Fitting a nanobody to a Kineosporia nuclear transport factor 2 family protein

This site on a nuclear transport factor 2 family protein from Kineosporia mixes greasy helical side chains with charged and polar ones. A binder has to cover the nonpolar surface without leaving the polar groups short of partners or water. All structures and outcomes here are computed predictions, and none has been measured.

Target sequence: MMSSVLEDLVQASTVSPVAMREVLARYLADEIEVRHQPADPTDGVYPAKTLLEALAQREELFTTLMPDYAETSRVSGDGDEITVELNLTGTLPDGTAIDVRGTDVVLVREGRIVRLTGSFDAEQMRPLVQALQG

Starting nanobody: QVQLVESGGGLVQAGGSLRLSCAASGYTKFIFYMGWYRQAPGKERELVAGIFTGSGYTYYADSVKGRFTISRDNAKNTVYLQMNSLKPEDTAVYYCAAVLGINGKVIYWGQGTQVTVSS

Here is the predicted structure of the unmutated complex.
């Protein structure tokens, strides 16, 4: 029985961020277009390995900064365009609570993920960005 | 926290060469991307060249391909921009940038270094 990208992402979203990255590793095209809304300097086309390494680095960074960091997700959509709604939570070293909502839109072609378009709420991200910038 | 220290700017004649350096300190193992941007008076800041720390993938603006080379010394957390065959239109303030993770919301900028290419 063949699973779809959507079915595997829905199942992984109930497990862990690591499970979500494992699904990405299975389905990413060799090169993947990464976009942000609003656009940013890292928009572009990347080898799949580069994206996977970046996502793991982000999780490690946020967990280092906030030992209680957690990421949850809810997946919806159809076989061609999948929406991953994210919620990032944690406590900064100064006691400030982080509760950031984000969205990734996953574009699928011929059973492969060819584009990710991501955004995070700028106001909710601001305390985290400020903590990382010092 | 990440600090970026740029060096190597200056005045050079057209056709000449210059090498910019940008040394990073702080949370350097979390840097996903380092790049060089430039801004000429009255213009928007534009990407010149970038390098991704894990894969080593590089990107160049069309206007500098074949003339500029970006490289990285992982042991020193330093990126370099070798600029050859310089033209007056390369005159700008050059900024180093470092981005943590794939989400570009966490970006550090250097203070900039002036490059002036005379005729």
């Amino acid at each position: 029985m063949m699973s779809s990208v959507l079915e595997d992402l829905v199942q992984a979203s109930t497990v862990s961020p690591v499970a979500m990255r494992e699904v990405l590793a299975r389905y990413l095209a060799d090169e993947i277009e990464v976009r942000h809304q609003p656009a940013d300097p890292t928009d572009g086309v990347y080898p799949a390995k580069t994206l996977l390494e970046a996502l793991a680095q982000r999780e490690e960074l946020f967990t280092t900064l906030m030992p209680d960091y957690a990421e949850t997700s809810r997946v919806s959509g159809d076989g061609d365009e999948i929406t991953v709604e994210l919620n990032l939570t944690g406590t900064l070293p100064d006691g400030t609570a982080i509760d950031v909502r984000g969205t990734d839109v996953v574009l699928v072609r011929e059973g492969r993920i060819v584009r990710l378009t991501g955004s995070f709420d700028a106001e909710q991200m601001r305390p985290l960005v400020q903590a990382l910038q010092g | 926290q990440v600090q970026l220290v740029e060096s190597g700017g200056g005045l050079v004649q057209a056709g000449g060469s210059l090498r910019l350096s940008c040394a990073a300190s702080g949370y350097t193992k979390f840097i996903f991307y380092m790049g060089w941007y430039r801004q000429a008076p009255g213009k928007e800041r534009e990407l010149v060249a970038g390098i991704f720390t894990g894969s080593g993938y590089t990107y160049y603006a069309d206007s500098v391909k074949g003339r500029f080379t970006i490289s990285r010394d992982n042991a020193k957390n330093t990126v370099y921009l070798q600029m050859n065959s310089l033209k007056p239109e390369d005159t700008a303030v050059y900024y180093c940038a470092a981005v943590l993770g794939i989400n570009g919301k966490v970006i550090y900028w250097g203070q900039g270094t002036q490059v002036t290419v005379s005729s």

Numbering runs sequentially along each chain, without an antibody numbering scheme. At the outset, the nanobody's CDR1 lies against target E60, L61 and T64, CDR2 covers target Y46, P47 and T50, and CDR3 stretches from target H36 to Q133. Each variant is built on the current lead and compared with it. Residues belong to the nanobody unless labelled as the target's.

1. G104E leaves the prediction essentially level. The CDR3 glycine only grazes target H36, D40 and T42, whereas glutamate rests against target M125, and I102 loses touch with target L51. There is evidently room for a side chain, though a carboxylate may be an indifferent partner for methionine. The starting design remains the current lead.

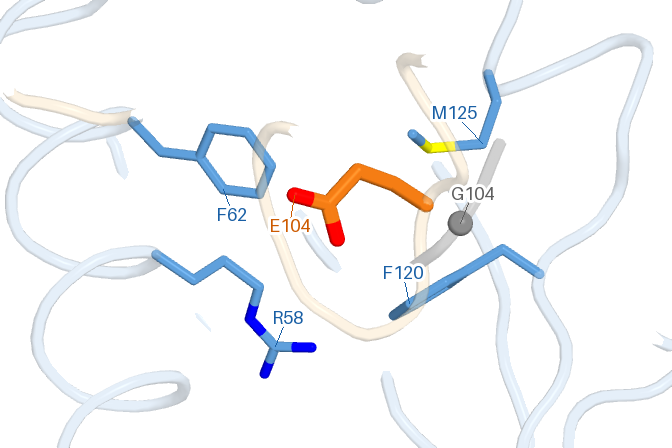
G104E near target F62, F120 and M125, with the old binder laid onto the new pose, the old side chain gray, the new one orange and target residues blue. The close-ups each come from a single predicted structure, whose polar contacts are dashed; a bond that most other predictions lack is treated as absent in the text.

2. F32K+K105Y underperforms in silico and is dropped. In the current lead, F32 of CDR1 lies against target A54, while K105 of CDR3 skims target P38, M125 and V129. The variant has no reliable pose. Placing a charge by the alanine could be costly, but either substitution might be responsible.

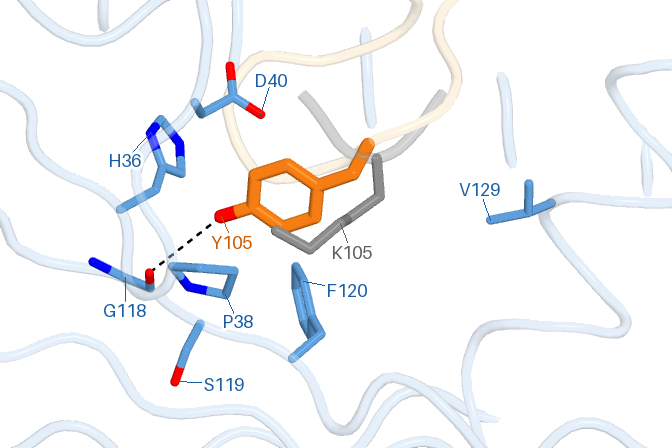
K105Y with target H36, P38, D40 and F120.

3. Y57V+V99Y comes out behind in the prediction and is set aside. Y57 of CDR2 had covered target P47, and V99 of CDR3 had touched target T42. No dependable pose emerges, so lost ring contact at one position cannot be distinguished from crowding at the other.

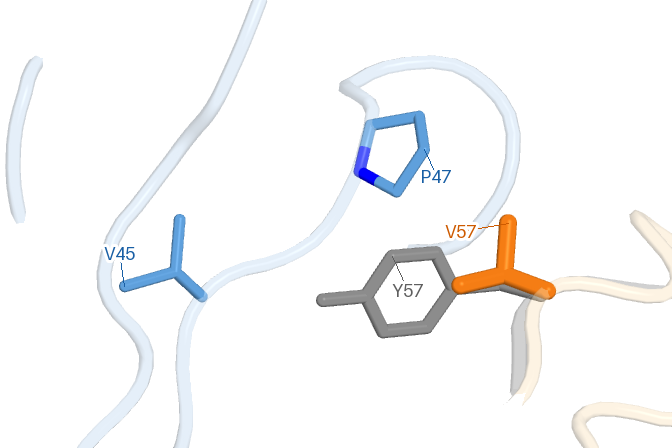
Y57V near target V45 and P47, with the variant laid onto the earlier design's pose.

4. With L100T, the design underperforms in silico, so leucine stays. This CDR3 residue meets target L61 in a typical hydrophobic pairing. The variant cannot be placed with confidence, but the shorter, more polar threonine probably covers that leucine poorly.

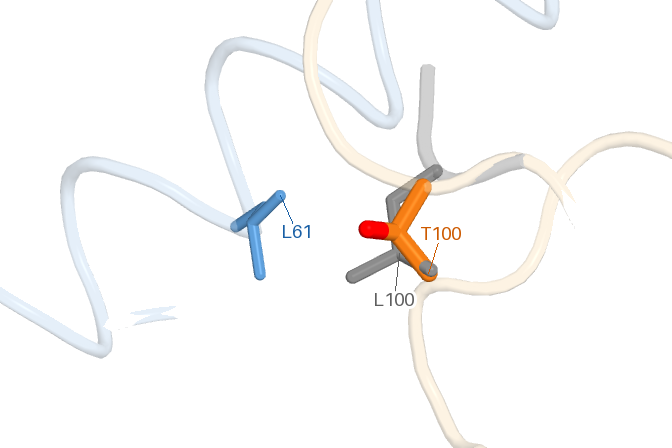
L100T with target L61.

5. I102F outperforms the starting design in silico and becomes the current lead. In CDR3, isoleucine touches target L51 and A54 and has backbone hydrogen bonds to target H36 and T42. Phenylalanine gives up those bonds but extends the packing to target V34 and R58, suggesting that it fills this largely nonpolar recess more fully. Framework Y37 gains a hydrogen bond to the backbone of target P41, while N103 leaves target F120.

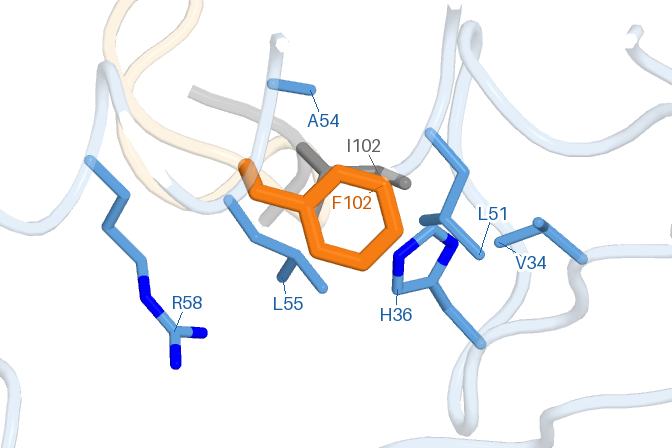
I102F among target V34, L51, A54 and R58.

6. G101A comes out ahead in the prediction and is carried forward. Glycine barely reaches target R58 and L61, but alanine's methyl group meets target F62. Y27 also settles against target L61, although G104 loses a backbone hydrogen bond to target D40. The methyl may help both by burying aromatic surface and by restraining CDR3.

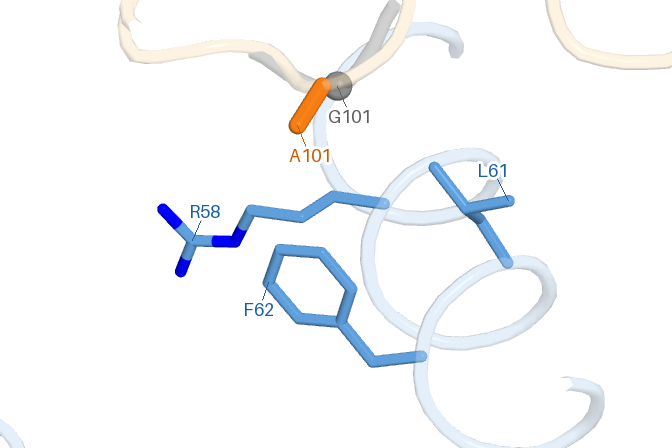
G101A beside target R58, L61 and F62.

7. Y33F+A101R+F102M+Y108F falls far behind in the prediction and is discarded. In the current lead, Y33 touches target T42, A101 touches target F62, F102 fills the recess, and Y108 hydrogen-bonds to the backbone of target L132 and Q133. No trustworthy pose remains. A bulky arginine near target R58 and the loss of the Y108 hydroxyl are plausible liabilities, but neither is tested alone.

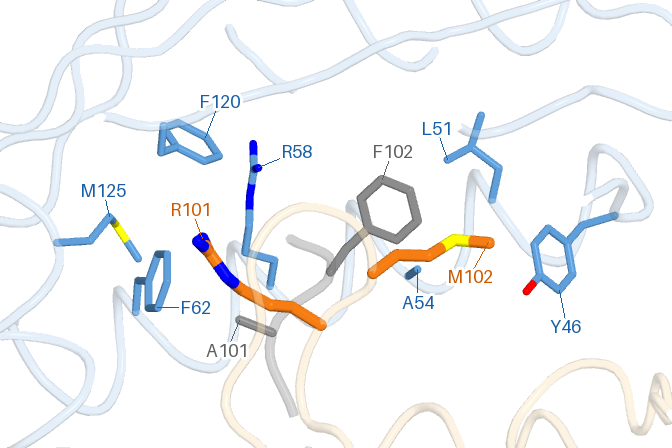
F102M+A101R with target L51, A54, R58 and F62.

8. F32L+G104V outperforms the current lead in silico and replaces it. Leucine keeps the contact with target A54 but lets go of target T42. Valine reaches target F62, which the glycine did not, as A101 loses that contact. V99, F102 and V106 pick up target P41, T42 and Q133 respectively, while Y37 leaves target P41. Valine seems better suited than glutamate to these greasy surroundings, though F32L may share the credit.

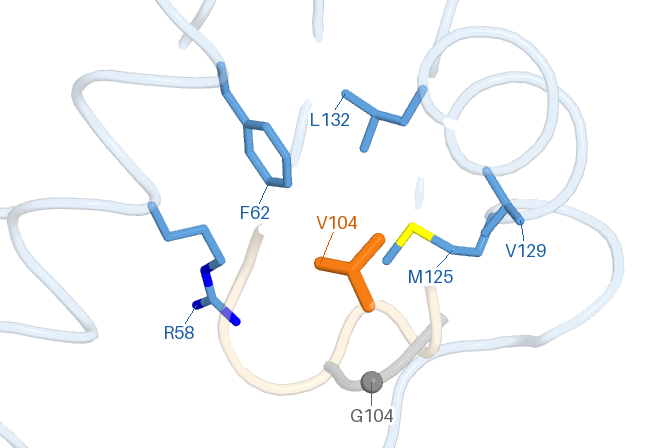
G104V near target F62, M125 and V129, with the old binder laid onto the new pose.

9. The prediction puts L32Y+S55D+V99D+N103S ahead, making it the current lead. Y32 spans target T42, A54 and Q57, where leucine reached only the alanine. S103 stays against target H36 and F120, exchanging a backbone hydrogen bond to target D40 for a hydrogen bond to the histidine. T53 gains one to target Q57. D55 preserves serine's bonds to target T50 and E53 but brings like charges together at the latter. D99 gives up target P41 and sits near the acidic target D40, whose salt bridge with K105 disappears. The new contacts may outweigh these repulsions, but individual contributions are unresolved.

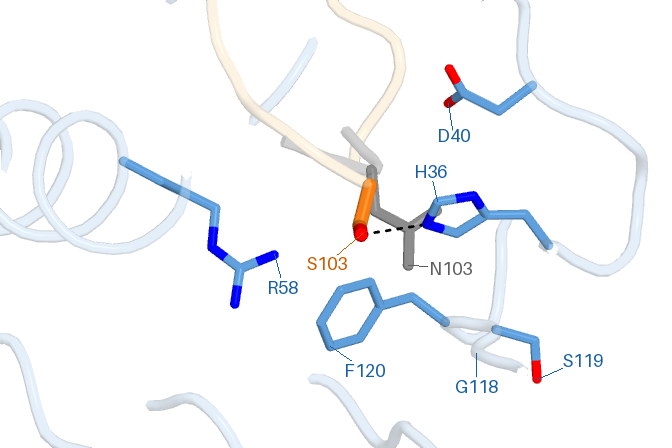
N103S with target H36, D40 and F120.

10. Y33F+F102V also outperforms in silico, and both substitutions are kept. F33 touches target T42 just as tyrosine did. V102 gives up target H36, Y46 and L51, retains target A54 and L55, and packs against target R58 while keeping its backbone hydrogen bond there. Framework L47 now meets target P41 and T42, and the K105 salt bridge returns, although Y37 and Y59 lose their hydrogen bonds to target P41. Phenylalanine beat isoleucine earlier, so size alone cannot explain position 102. Its best occupant may depend on the surrounding loop, or Y33F may supply the gain.

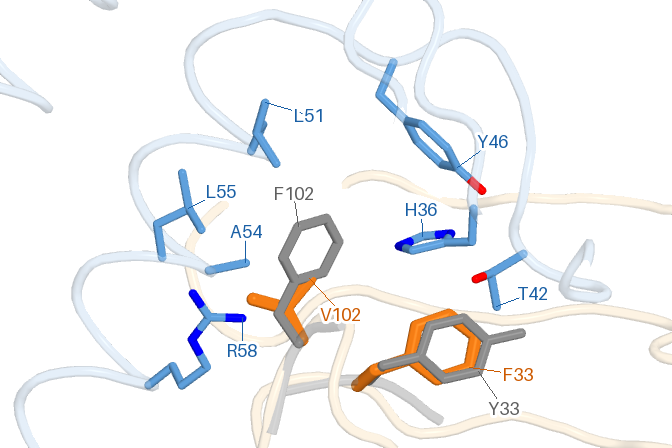
F102V+Y33F with target T42, A54, L55 and R58.

11. F30Y+F52M underperforms by a wide margin in silico and is rejected. Y30 still lies against target E60 and L61, but hydrogen-bonds to target T64 instead of packing there, and adds a backbone bond to target Q57. M52 keeps phenylalanine's partners, target Y46 and T50. Meanwhile Y32 and T53 lose target Q57, and D55 loses its bond to target E53. The loops may sit less well on this helix despite the new hydrogen bonds.

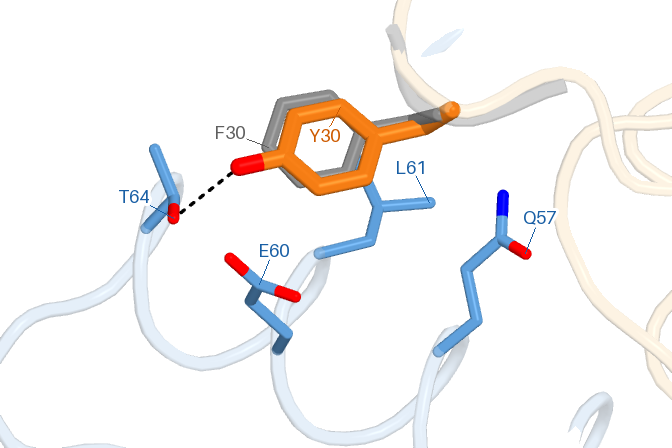
F30Y beside target Q57, E60, L61 and T64.

12. Y57K comes out far behind in the prediction, and tyrosine is retained. The ring covers target Y46, P47 and T50, whereas lysine reaches only the proline. F30 also slips off target T64, and Y32 and T53 lose target Q57. This single substitution suggests that the patch needs a broad aromatic face, consistent with the earlier setback involving valine.

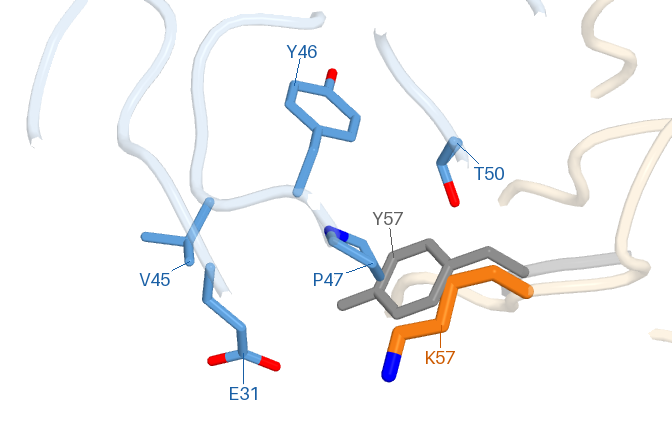
Y57K with target Y46, P47 and T50.

13. For I31F+G54P, the result is a large underperformance in silico, so neither is adopted. Residue 31 of CDR1 hardly meets target Q57 in either form. Proline presses on target E53, which glycine only brushed, but the Y32 and T53 contacts with target Q57 and the D55 bond to target E53 vanish. Proline may distort the CDR2 turn, though an effect of F31 cannot be excluded.

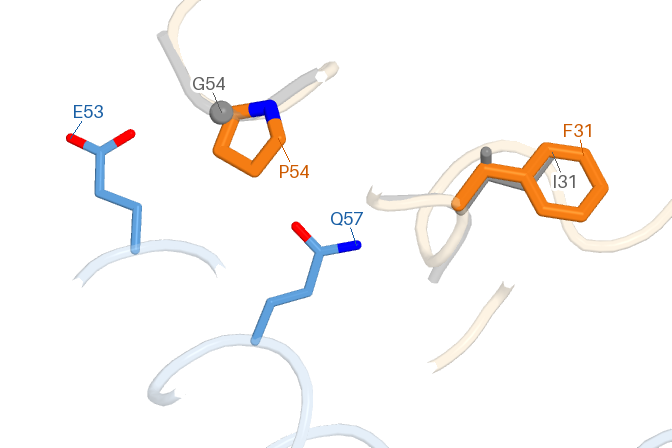
G54P+I31F near target E53 and Q57.

14. Y32F+D55S+A101G+K105Y trails far behind in the prediction and is not kept. F32 holds target A54 but loses target Q57. S55 relieves the charge clash yet stops packing on target K49 and T50. G101 abandons target R58 and F62, and Y105 trades the salt bridge with target D40 for contact with target F120. Undoing the helpful G101A probably contributes, but the blame cannot be apportioned.

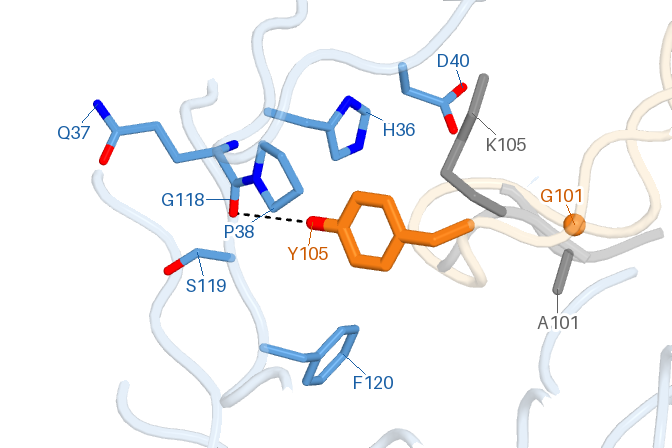
K105Y+A101G with target H36, P38, D40 and F120.

15. A101S+I107E finishes about even in silico, leaving the current lead in place. Serine touches target R58 and F62 as alanine does. Residue 107 of CDR3 hydrogen-bonds to target Q133 through its backbone, which plausibly makes its side chain less important.

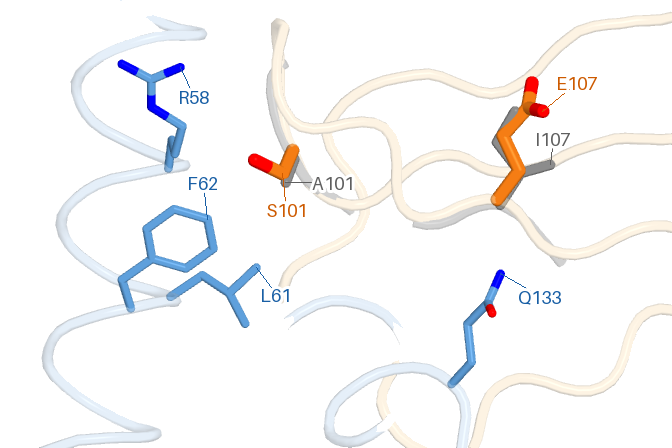
A101S+I107E with target R58, F62 and Q133.

The best design overall is variant 10, which has a confidently modelled interface and comes out far ahead of the start in the prediction. Its net substitutions are F32Y+Y33F+S55D+V99D+G101A+I102V+N103S+G104V.

Final nanobody: QVQLVESGGGLVQAGGSLRLSCAASGYTKFIYFMGWYRQAPGKERELVAGIFTGDGYTYYADSVKGRFTISRDNAKNTVYLQMNSLKPEDTAVYYCAADLAVSVKVIYWGQGTQVTVSS

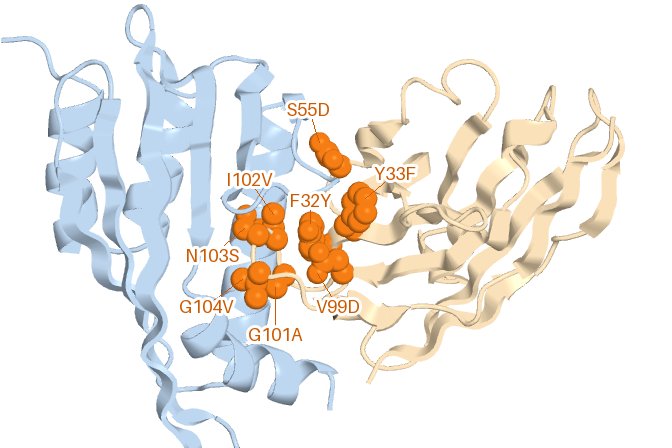
The final complex, with the target pale blue, the binder pale orange and side chains that differ from the start as orange spheres.

The predictions favor a compact, mostly nonpolar CDR3 tip: leucine at 100, a small side chain at 101 against target R58 and F62, a hydrophobe at 102 by target A54 and L55, and valine at 104 against target F62, F120 and M125. They also favor an aromatic rim, most clearly Y57 over target Y46, P47 and T50, accompanied by F30, Y32 and F52. Polar links complete the modelled interface, joining T53 to target Q57, S103 to target H36, K105 to target D40, and residues 107 and 108 to target L132 and Q133.

The substitutions most clearly disfavored are threonine at 100 and lysine at 57. Arginine at 101, proline at 54 and tyrosine at 105 also warrant caution, although they appear only in combinations. Several of the largest predicted losses coincide with T53 and Y32 leaving target Q57, so that arrangement appears worth preserving.